The target was a DUF397 domain-containing protein from Pseudonocardiaceae, possibly just one domain of it: MTPADRLAWRTSTRSSNGENCVEVAPTADGAIIRHSKNPDHGTIAFSHPEWVAFVREARDDVMSANGVAAITRIGTDTLVKSLNTEVELRFDDGEWSAFRAGAAAGEFDFSSQLASA

The starting binder was an antibody Fv: VH: DVQLQESGPSLVKPSQTLSLTCSVTGDSITSNSWSWIRKFPGNRLEYMGYVFYDGSTYYNPSLKSRISITRDTSKNQYYLDLNSVTTEDTATYYCANSRLSYWGQGTLVTVSA VL: DIVLTQSPATLSVTPGNSVSLSCRASQSVGILLHWYQQKSHESPRLLIKYANQLESGIPSRFSGSGSGTDFTLSINSVETEDFGMYFCQQTIIHPETFGGGTKLEIK

The site centred on target strands bearing Ala70, Arg73, Ile74, Leu79, Lys81, Glu88 and Arg90, together with the loop from Leu83 to Val87 and the helical His41. Residues are numbered sequentially along each chain, not by an antibody convention. All structures and binding effects here were computed, and would need confirming by experiment.

## Step 1: Two tyrosines

Heavy-chain Y58S + light-chain Y50W replaced rings that rested against target Ile74 and Leu83, respectively. The variant was predicted to bind much more weakly than the starting design, and could not be placed reliably. Serine may have left Ile74 uncovered, or tryptophan may have crowded Leu83.

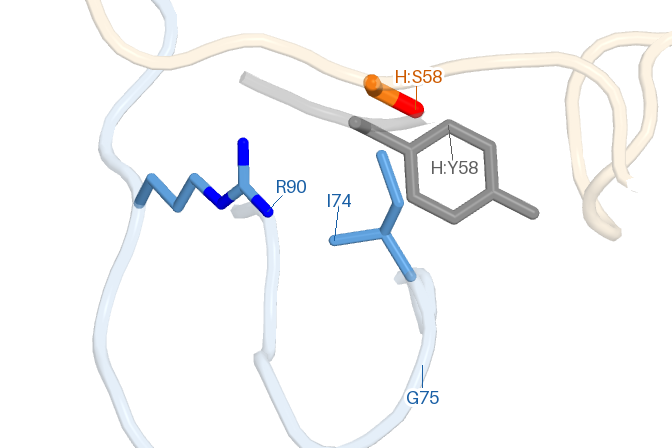
Heavy-chain Y58S near target Ile74, Gly75 and Arg90, with the old side chain gray, the new one orange and target residues blue. Each close-up shows one of several predicted models, with close polar atoms joined by dashes; the text counts only contacts that most of the models share.

## Step 2: Heavy-chain loops H2 and H3

The edits were heavy-chain Y50A+S56E+Y58F+R99G. Both tyrosines had touched target Ile74, and Ser56 had hydrogen-bonded to target Arg90. Arg99 had formed a salt bridge with target Glu88 and hydrogen bonds to the backbone of Ser82, Thr85 and Val87. Predicted affinity was far lower, with no dependable pose. Glycine can replace none of arginine's bonds, making R99G a likely contributor.

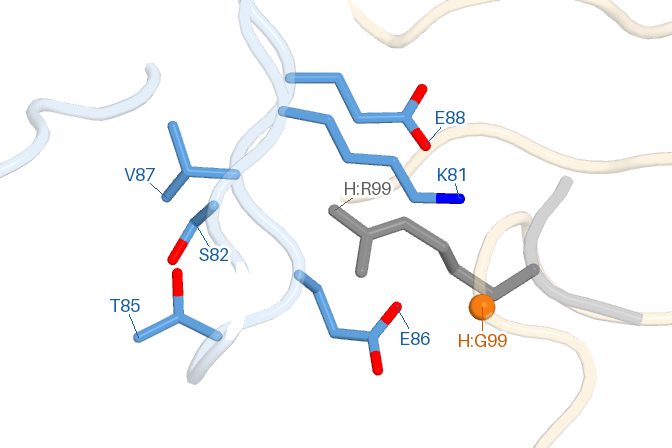
Heavy-chain R99G beside target Ser82, Thr85, Val87 and Glu88.

## Step 3: Around target Leu79 and Arg90

Next came heavy-chain F52R+T57I+N97D + light-chain I93T. Phe52 had lain against target Leu79, Glu88 and Arg90, and the Thr57 backbone had bonded to Arg90. Asn97 and Ile93 had only grazed target Glu86 and Arg73, respectively. The set was expected to hurt badly, and its placement was uncertain. Like charges may have repelled: binder Arg52 near Arg90, and binder Asp97 near Glu86.

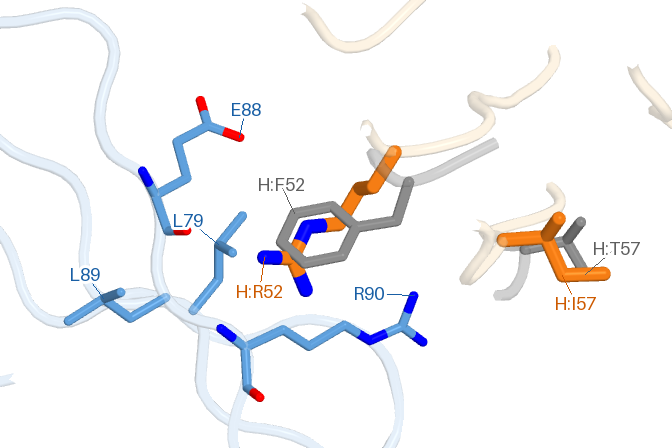
Heavy-chain F52R+T57I, laid onto the earlier pose, with target Leu79, Glu88 and Arg90.

## Step 4: Heavy-chain Asp54 and light-chain Leu32

In heavy-chain D54Y + light-chain L32T, the outgoing aspartate had scarcely reached target Asn38, while the leucine had leaned on target Ala70. The pair was predicted to bind more tightly and became the best design so far.

Tyr54 settled against target His41 and hydrogen-bonded to the Glu88 backbone, whereas Thr32 only brushed Ala70. Nearby, heavy-chain Asn32 met target Glu86, Tyr50 bonded to Glu88, and Tyr53 bonded to the His41 backbone, at the cost of contacts with target Ile74, Arg90 and Asn38. Tyr54 was the likelier source of the gain, offering a ring and a hydroxyl where aspartate had done little.

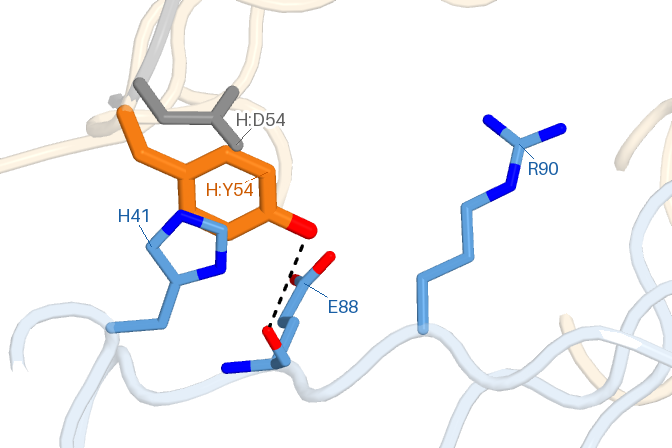
Heavy-chain D54Y with target His41, Glu88 and Arg90, the old binder laid onto the new pose.

## Step 5: Larger side chains

Heavy-chain F52W + light-chain G30L enlarged a ring that touched target Leu79 and Glu88, and a glycine on the fringe of target Met63. These edits were predicted to destabilize the complex severely, and no trustworthy pose emerged. Either new side chain may have been a poor fit for the available space.

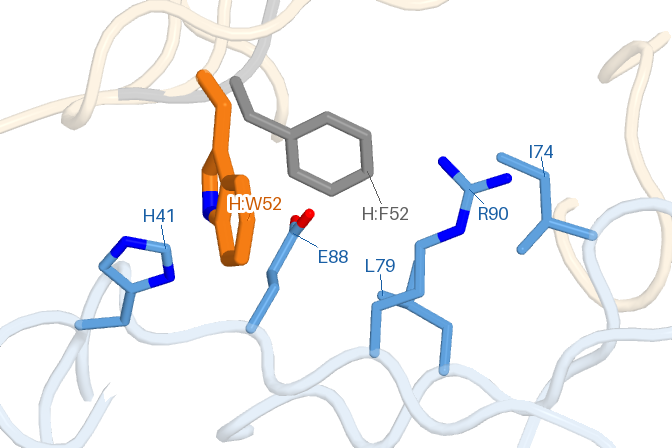
Heavy-chain F52W among target Ile74, Leu79, Glu88 and Arg90.

## Step 6: Two leucines

Heavy-chain R99L + light-chain I93L altered the arginine bound to target Glu88 and the adjoining loop, and an isoleucine now resting on target Arg73. Predicted affinity fell far below that of the best design so far, and the binding mode was unresolved. I93L was conservative, so suspicion fell on Leu99, which could offer neither charge nor side-chain hydrogen bonds.

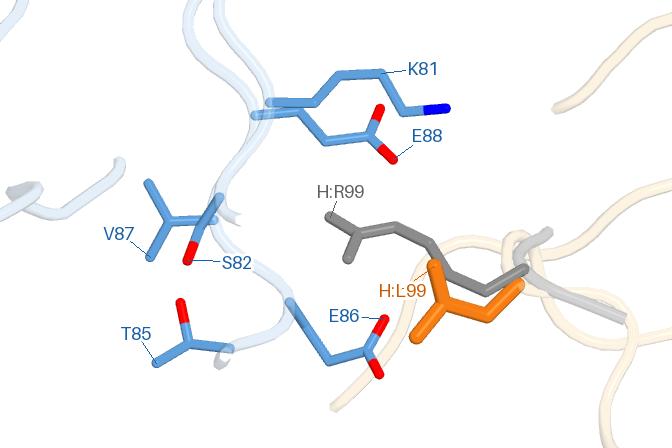
Heavy-chain R99L facing target Ser82, Thr85, Val87 and Glu88.

## Step 7: Two reversions and two glutamates

Heavy-chain Y54D + light-chain T32L+E55V+E96Y undid step 4 and replaced two acids. Tyr54 had engaged target His41 and Glu88, and Thr32 had skimmed Ala70. Glu55 had no steady partner, while Glu96 formed a salt bridge with target Lys81. The variant was predicted to bind more weakly.

Leu32 regained Ala70, but Asp54 hardly reached the target, and the neighbouring contacts gained in step 4 reverted. Tyr96 kept a hydrogen bond to Lys81, probably a poor substitute for a charge pair.

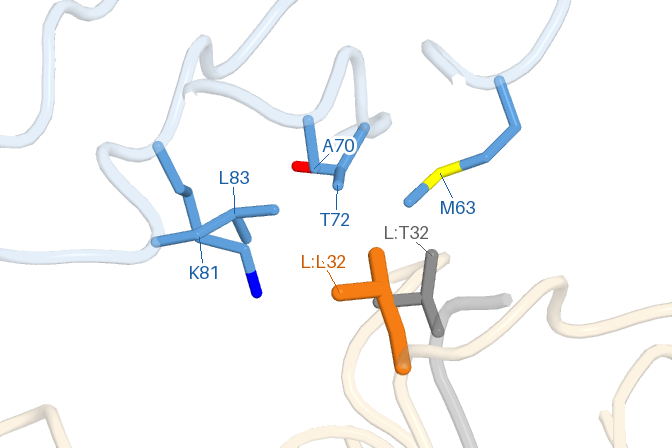
Light-chain T32L near target Met63, Ala70, Thr72 and Leu83.

## Step 8: Heavy-chain Tyr54 and light-chain Glu96

Heavy-chain Y54D + light-chain E96Y again replaced the ring at target His41 and the partner of target Lys81. This pair was expected to hurt greatly and gave no reliable pose. The milder loss in step 7 suggested that light-chain Leu32 or Val55 had compensated, with leucine the more plausible because it touched the target.

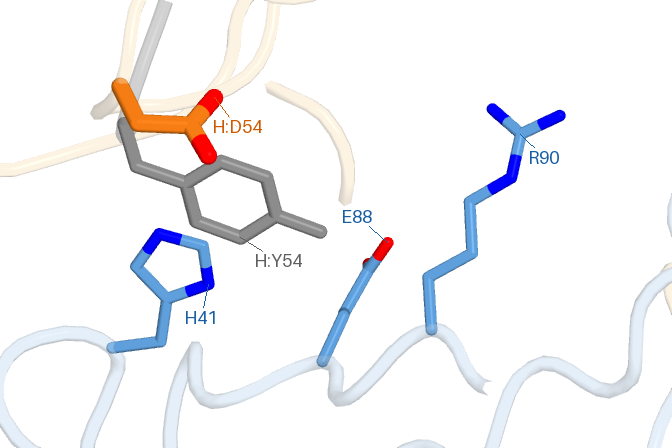
Heavy-chain Y54D, laid onto the earlier pose, with target His41, Glu88 and Arg90.

## Step 9: Light-chain loops L1 and L2

The edits were light-chain S28G+G30K+T32L+Y50T. Ser28 and Gly30 had only grazed target Met63, Thr32 had skimmed Ala70, and Tyr50 had covered Leu83. Predicted affinity was higher, and all these edits were carried into the new best design so far.

Lys30 formed salt bridges with target Glu57 and Asp61 and lay along Asp61 and Met63. Leu32 again rested on Ala70. Gly28 had no steady contact, Thr50 scarcely met Leu83, and light-chain Ile92 lost touch with target Met63 and Thr72. Lysine's reach into an acidic patch, perhaps aided by leucine's nonpolar contact, probably outweighed these losses.

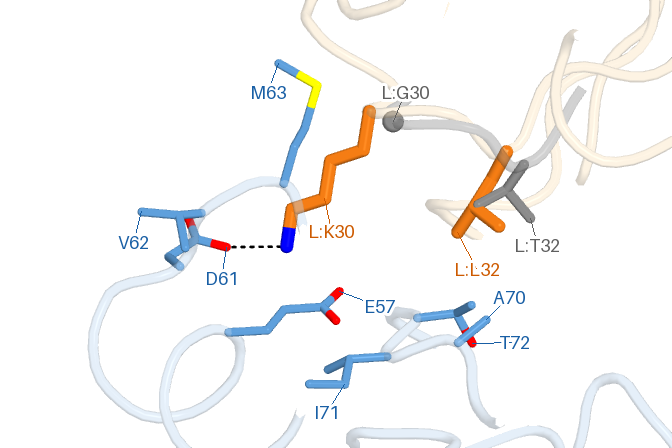
Light-chain G30K+T32L with target Glu57, Asp61, Met63 and Ala70.

## Step 10: Heavy-chain Asn32 and Tyr54

Heavy-chain N32G+Y54D removed side chains touching target Glu86 and His41, respectively. The pair was predicted to destabilize the complex markedly.

Gly32 made no steady contact, and Asp54 only brushed target Asn38. Heavy-chain Tyr53 lost its hold on target Val87 and the His41 backbone, and light-chain Lys30 lost its bridge to Asp61. Renewed contacts with target Ile74 and Arg90 apparently could not repay this. Tyr54 may have helped seat its neighbours, though N32G could share the blame.

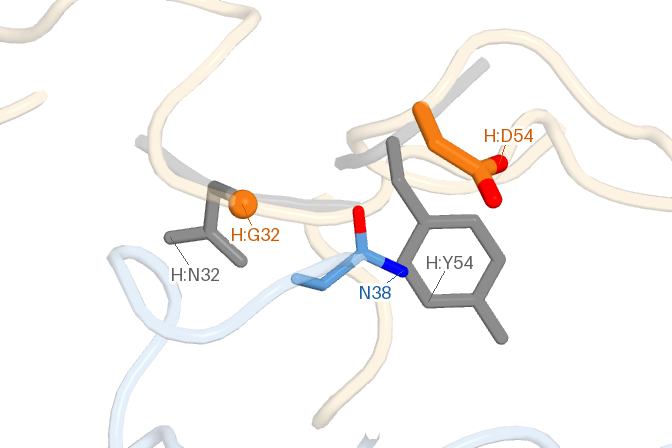
Heavy-chain N32G+Y54D near target Asn38, the old binder laid onto the new pose.

## Step 11: Rings and charges

Heavy-chain Y53K+Y58K+R99G + light-chain E96D came next. Tyr53 had touched target His41 and Val87 and bonded to the His41 and Glu88 backbones. Tyr58 had covered target Ile74, while Arg99 and Glu96 had paired with Glu88 and Lys81. The variant was predicted to bind far more weakly and could not be positioned with confidence. With both salt bridges and both rings altered, no single cause stood out.

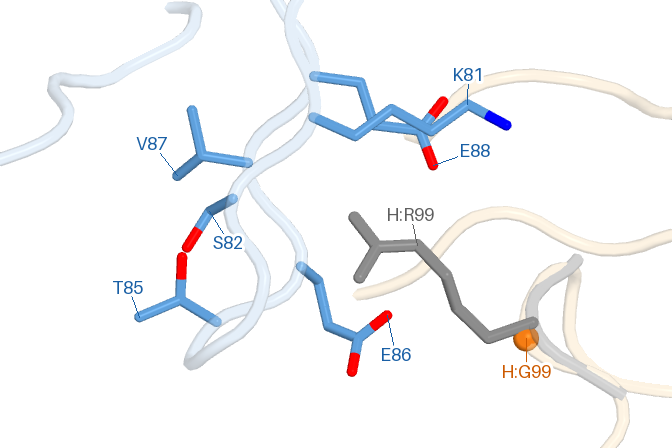
Heavy-chain R99G, laid onto the earlier pose, with target Ser82, Thr85, Val87 and Glu88.

## Step 12: Two tryptophans

Heavy-chain Y53W+R99W replaced the tyrosine at target His41 and the arginine at target Glu88, both bonded to target backbone. Predicted affinity was much lower, and the pose was indeterminate. Tryptophan's bulk and single ring NH were probably ill suited to reproducing those bonds.

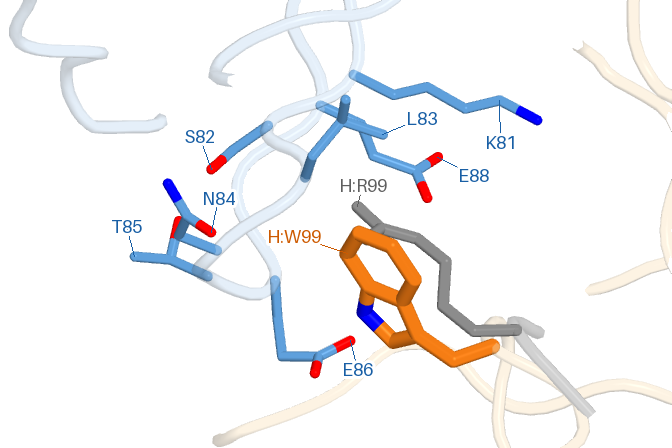
Heavy-chain R99W, laid onto the earlier pose, with target Ser82, Leu83, Thr85 and Glu88.

## Step 13: Heavy-chain Tyr58 and light-chain Lys30

Heavy-chain Y58R + light-chain K30T changed the ring on target Ile74 and the lysine bridging target Glu57 and Asp61. The edits were expected to hurt substantially, and no credible pose was found. Short, neutral threonine could not form those bridges, and arginine may have been a poor neighbour for isoleucine.

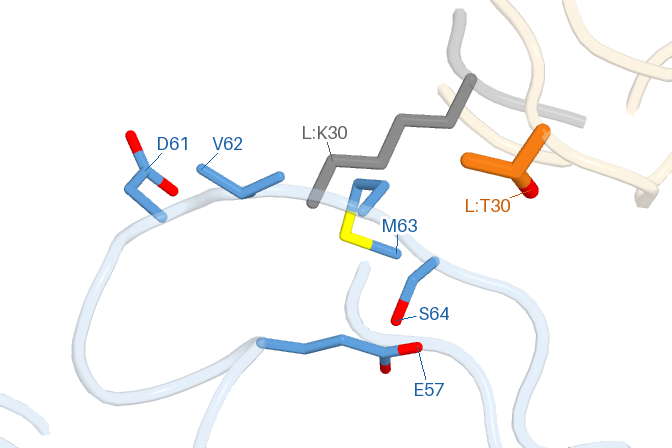
Light-chain K30T beside target Glu57, Asp61 and Met63.

## Step 14: Heavy-chain Tyr53 and light-chain Ile93

In heavy-chain Y53K + light-chain I93A, the outgoing tyrosine had spanned target His41, Val87 and Glu88, and the isoleucine had rested on Arg73. A much less stable complex was predicted, with its geometry uncertain. Flexible lysine probably could not stand in for the ring, while alanine offered Arg73 less surface.

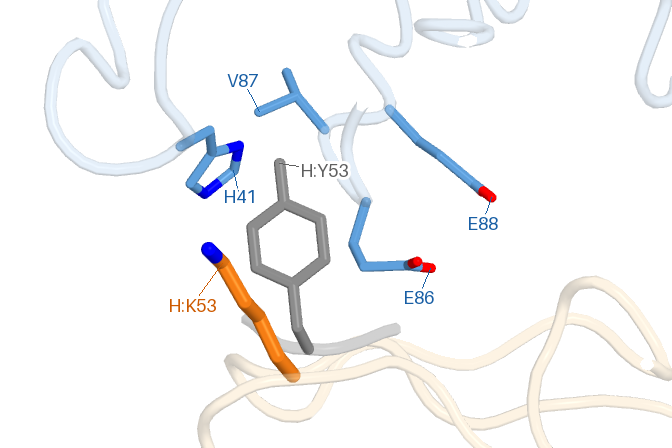
Heavy-chain Y53K, laid onto the earlier pose, with target His41, Val87 and Glu88.

## Step 15: Heavy-chain Tyr53 and light-chain Ile92

Heavy-chain Y53L + light-chain I92L altered the same tyrosine and a residue whose backbone bonded to that of target Arg73. This variant was predicted to bind much more weakly.

Leu92 kept the backbone bond, but Leu53 only grazed target His41 and Glu86. A new hydrogen bond from heavy-chain Ser98 to target Glu88 did not compensate. The loss most likely arose at position 53, where nonpolar bulk alone seemed insufficient.

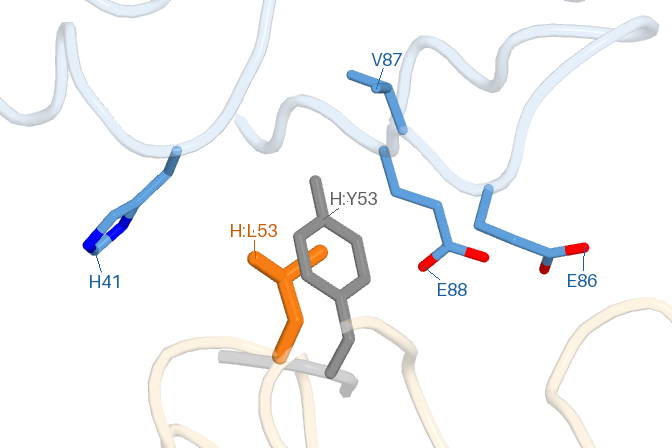
Heavy-chain Y53L with target His41, Glu86, Val87 and Glu88.

## Step 16: Around target Glu86 and Arg73

Heavy-chain N32R+Y53L+R99Y + light-chain I92D changed residues contacting target Glu86, His41, Glu88 and Arg73, respectively. Predicted affinity was far lower, with no settled pose. Any benefit from new charges near Glu86 and Arg73 was probably outweighed by losing both Tyr53 and Arg99.

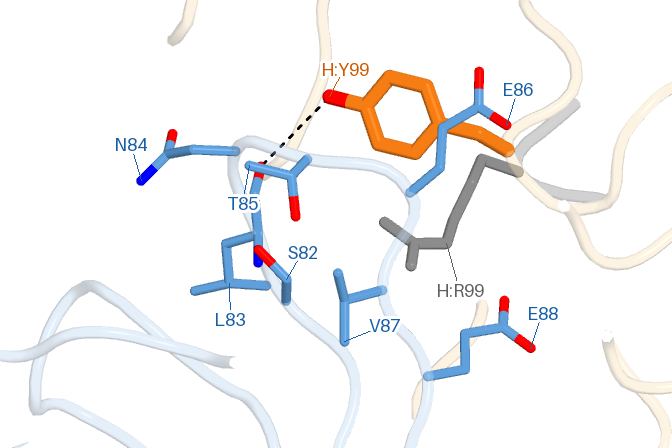
Heavy-chain R99Y near target Ser82, Thr85, Val87 and Glu88.

## What the target wants

The best design overall came from step 9 and was predicted to bind far more tightly than the start, with a confidently modelled interface. It carried heavy-chain D54Y + light-chain S28G+G30K+Y50T, with light-chain Leu32 restored: VH: DVQLQESGPSLVKPSQTLSLTCSVTGDSITSNSWSWIRKFPGNRLEYMGYVFYYGSTYYNPSLKSRISITRDTSKNQYYLDLNSVTTEDTATYYCANSRLSYWGQGTLVTVSA VL: DIVLTQSPATLSVTPGNSVSLSCRASQGVKILLHWYQQKSHESPRLLIKTANQLESGIPSRFSGSGSGTDFTLSINSVETEDFGMYFCQQTIIHPETFGGGTKLEIK

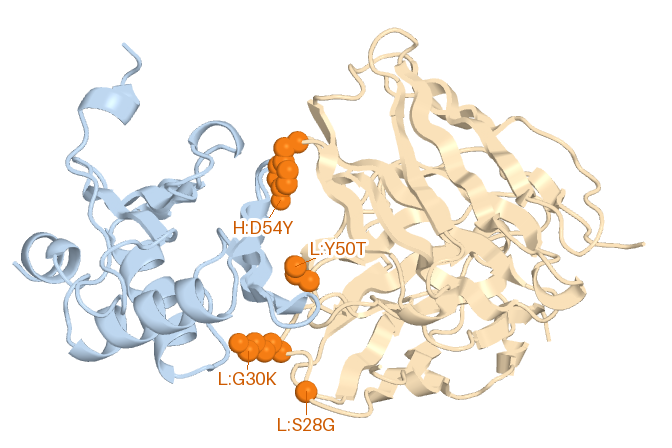
The final complex, with the target pale blue, the binder pale orange and side chains that differ from the start as orange spheres.

Because edits always came in groups, individual roles remain inferences. The predictions favored complementary charges: heavy-chain Arg99 at target Glu88 and the adjoining loop backbone, light-chain Glu96 at Lys81, and light-chain Lys30 at Glu57 and Asp61.

They also favored heavy-chain tyrosines at 53 and 54, pairing ring contact at target His41 with hydrogen bonds to target backbone. Nonpolar surfaces suited heavy-chain Phe52 at target Leu79, heavy-chain Tyr58 at Ile74, and light-chain Leu32 at Ala70. Light-chain Ile92 and His94 held target Arg73 backbone to backbone, with Ile93 resting against it.

Light-chain positions 28 and 50 tolerated smaller residues. The predictions argued against removing the salt bridges, returning heavy-chain position 54 to aspartate, or trading the heavy-chain rings at 52, 53 and 58 for charged, smaller or bulkier side chains.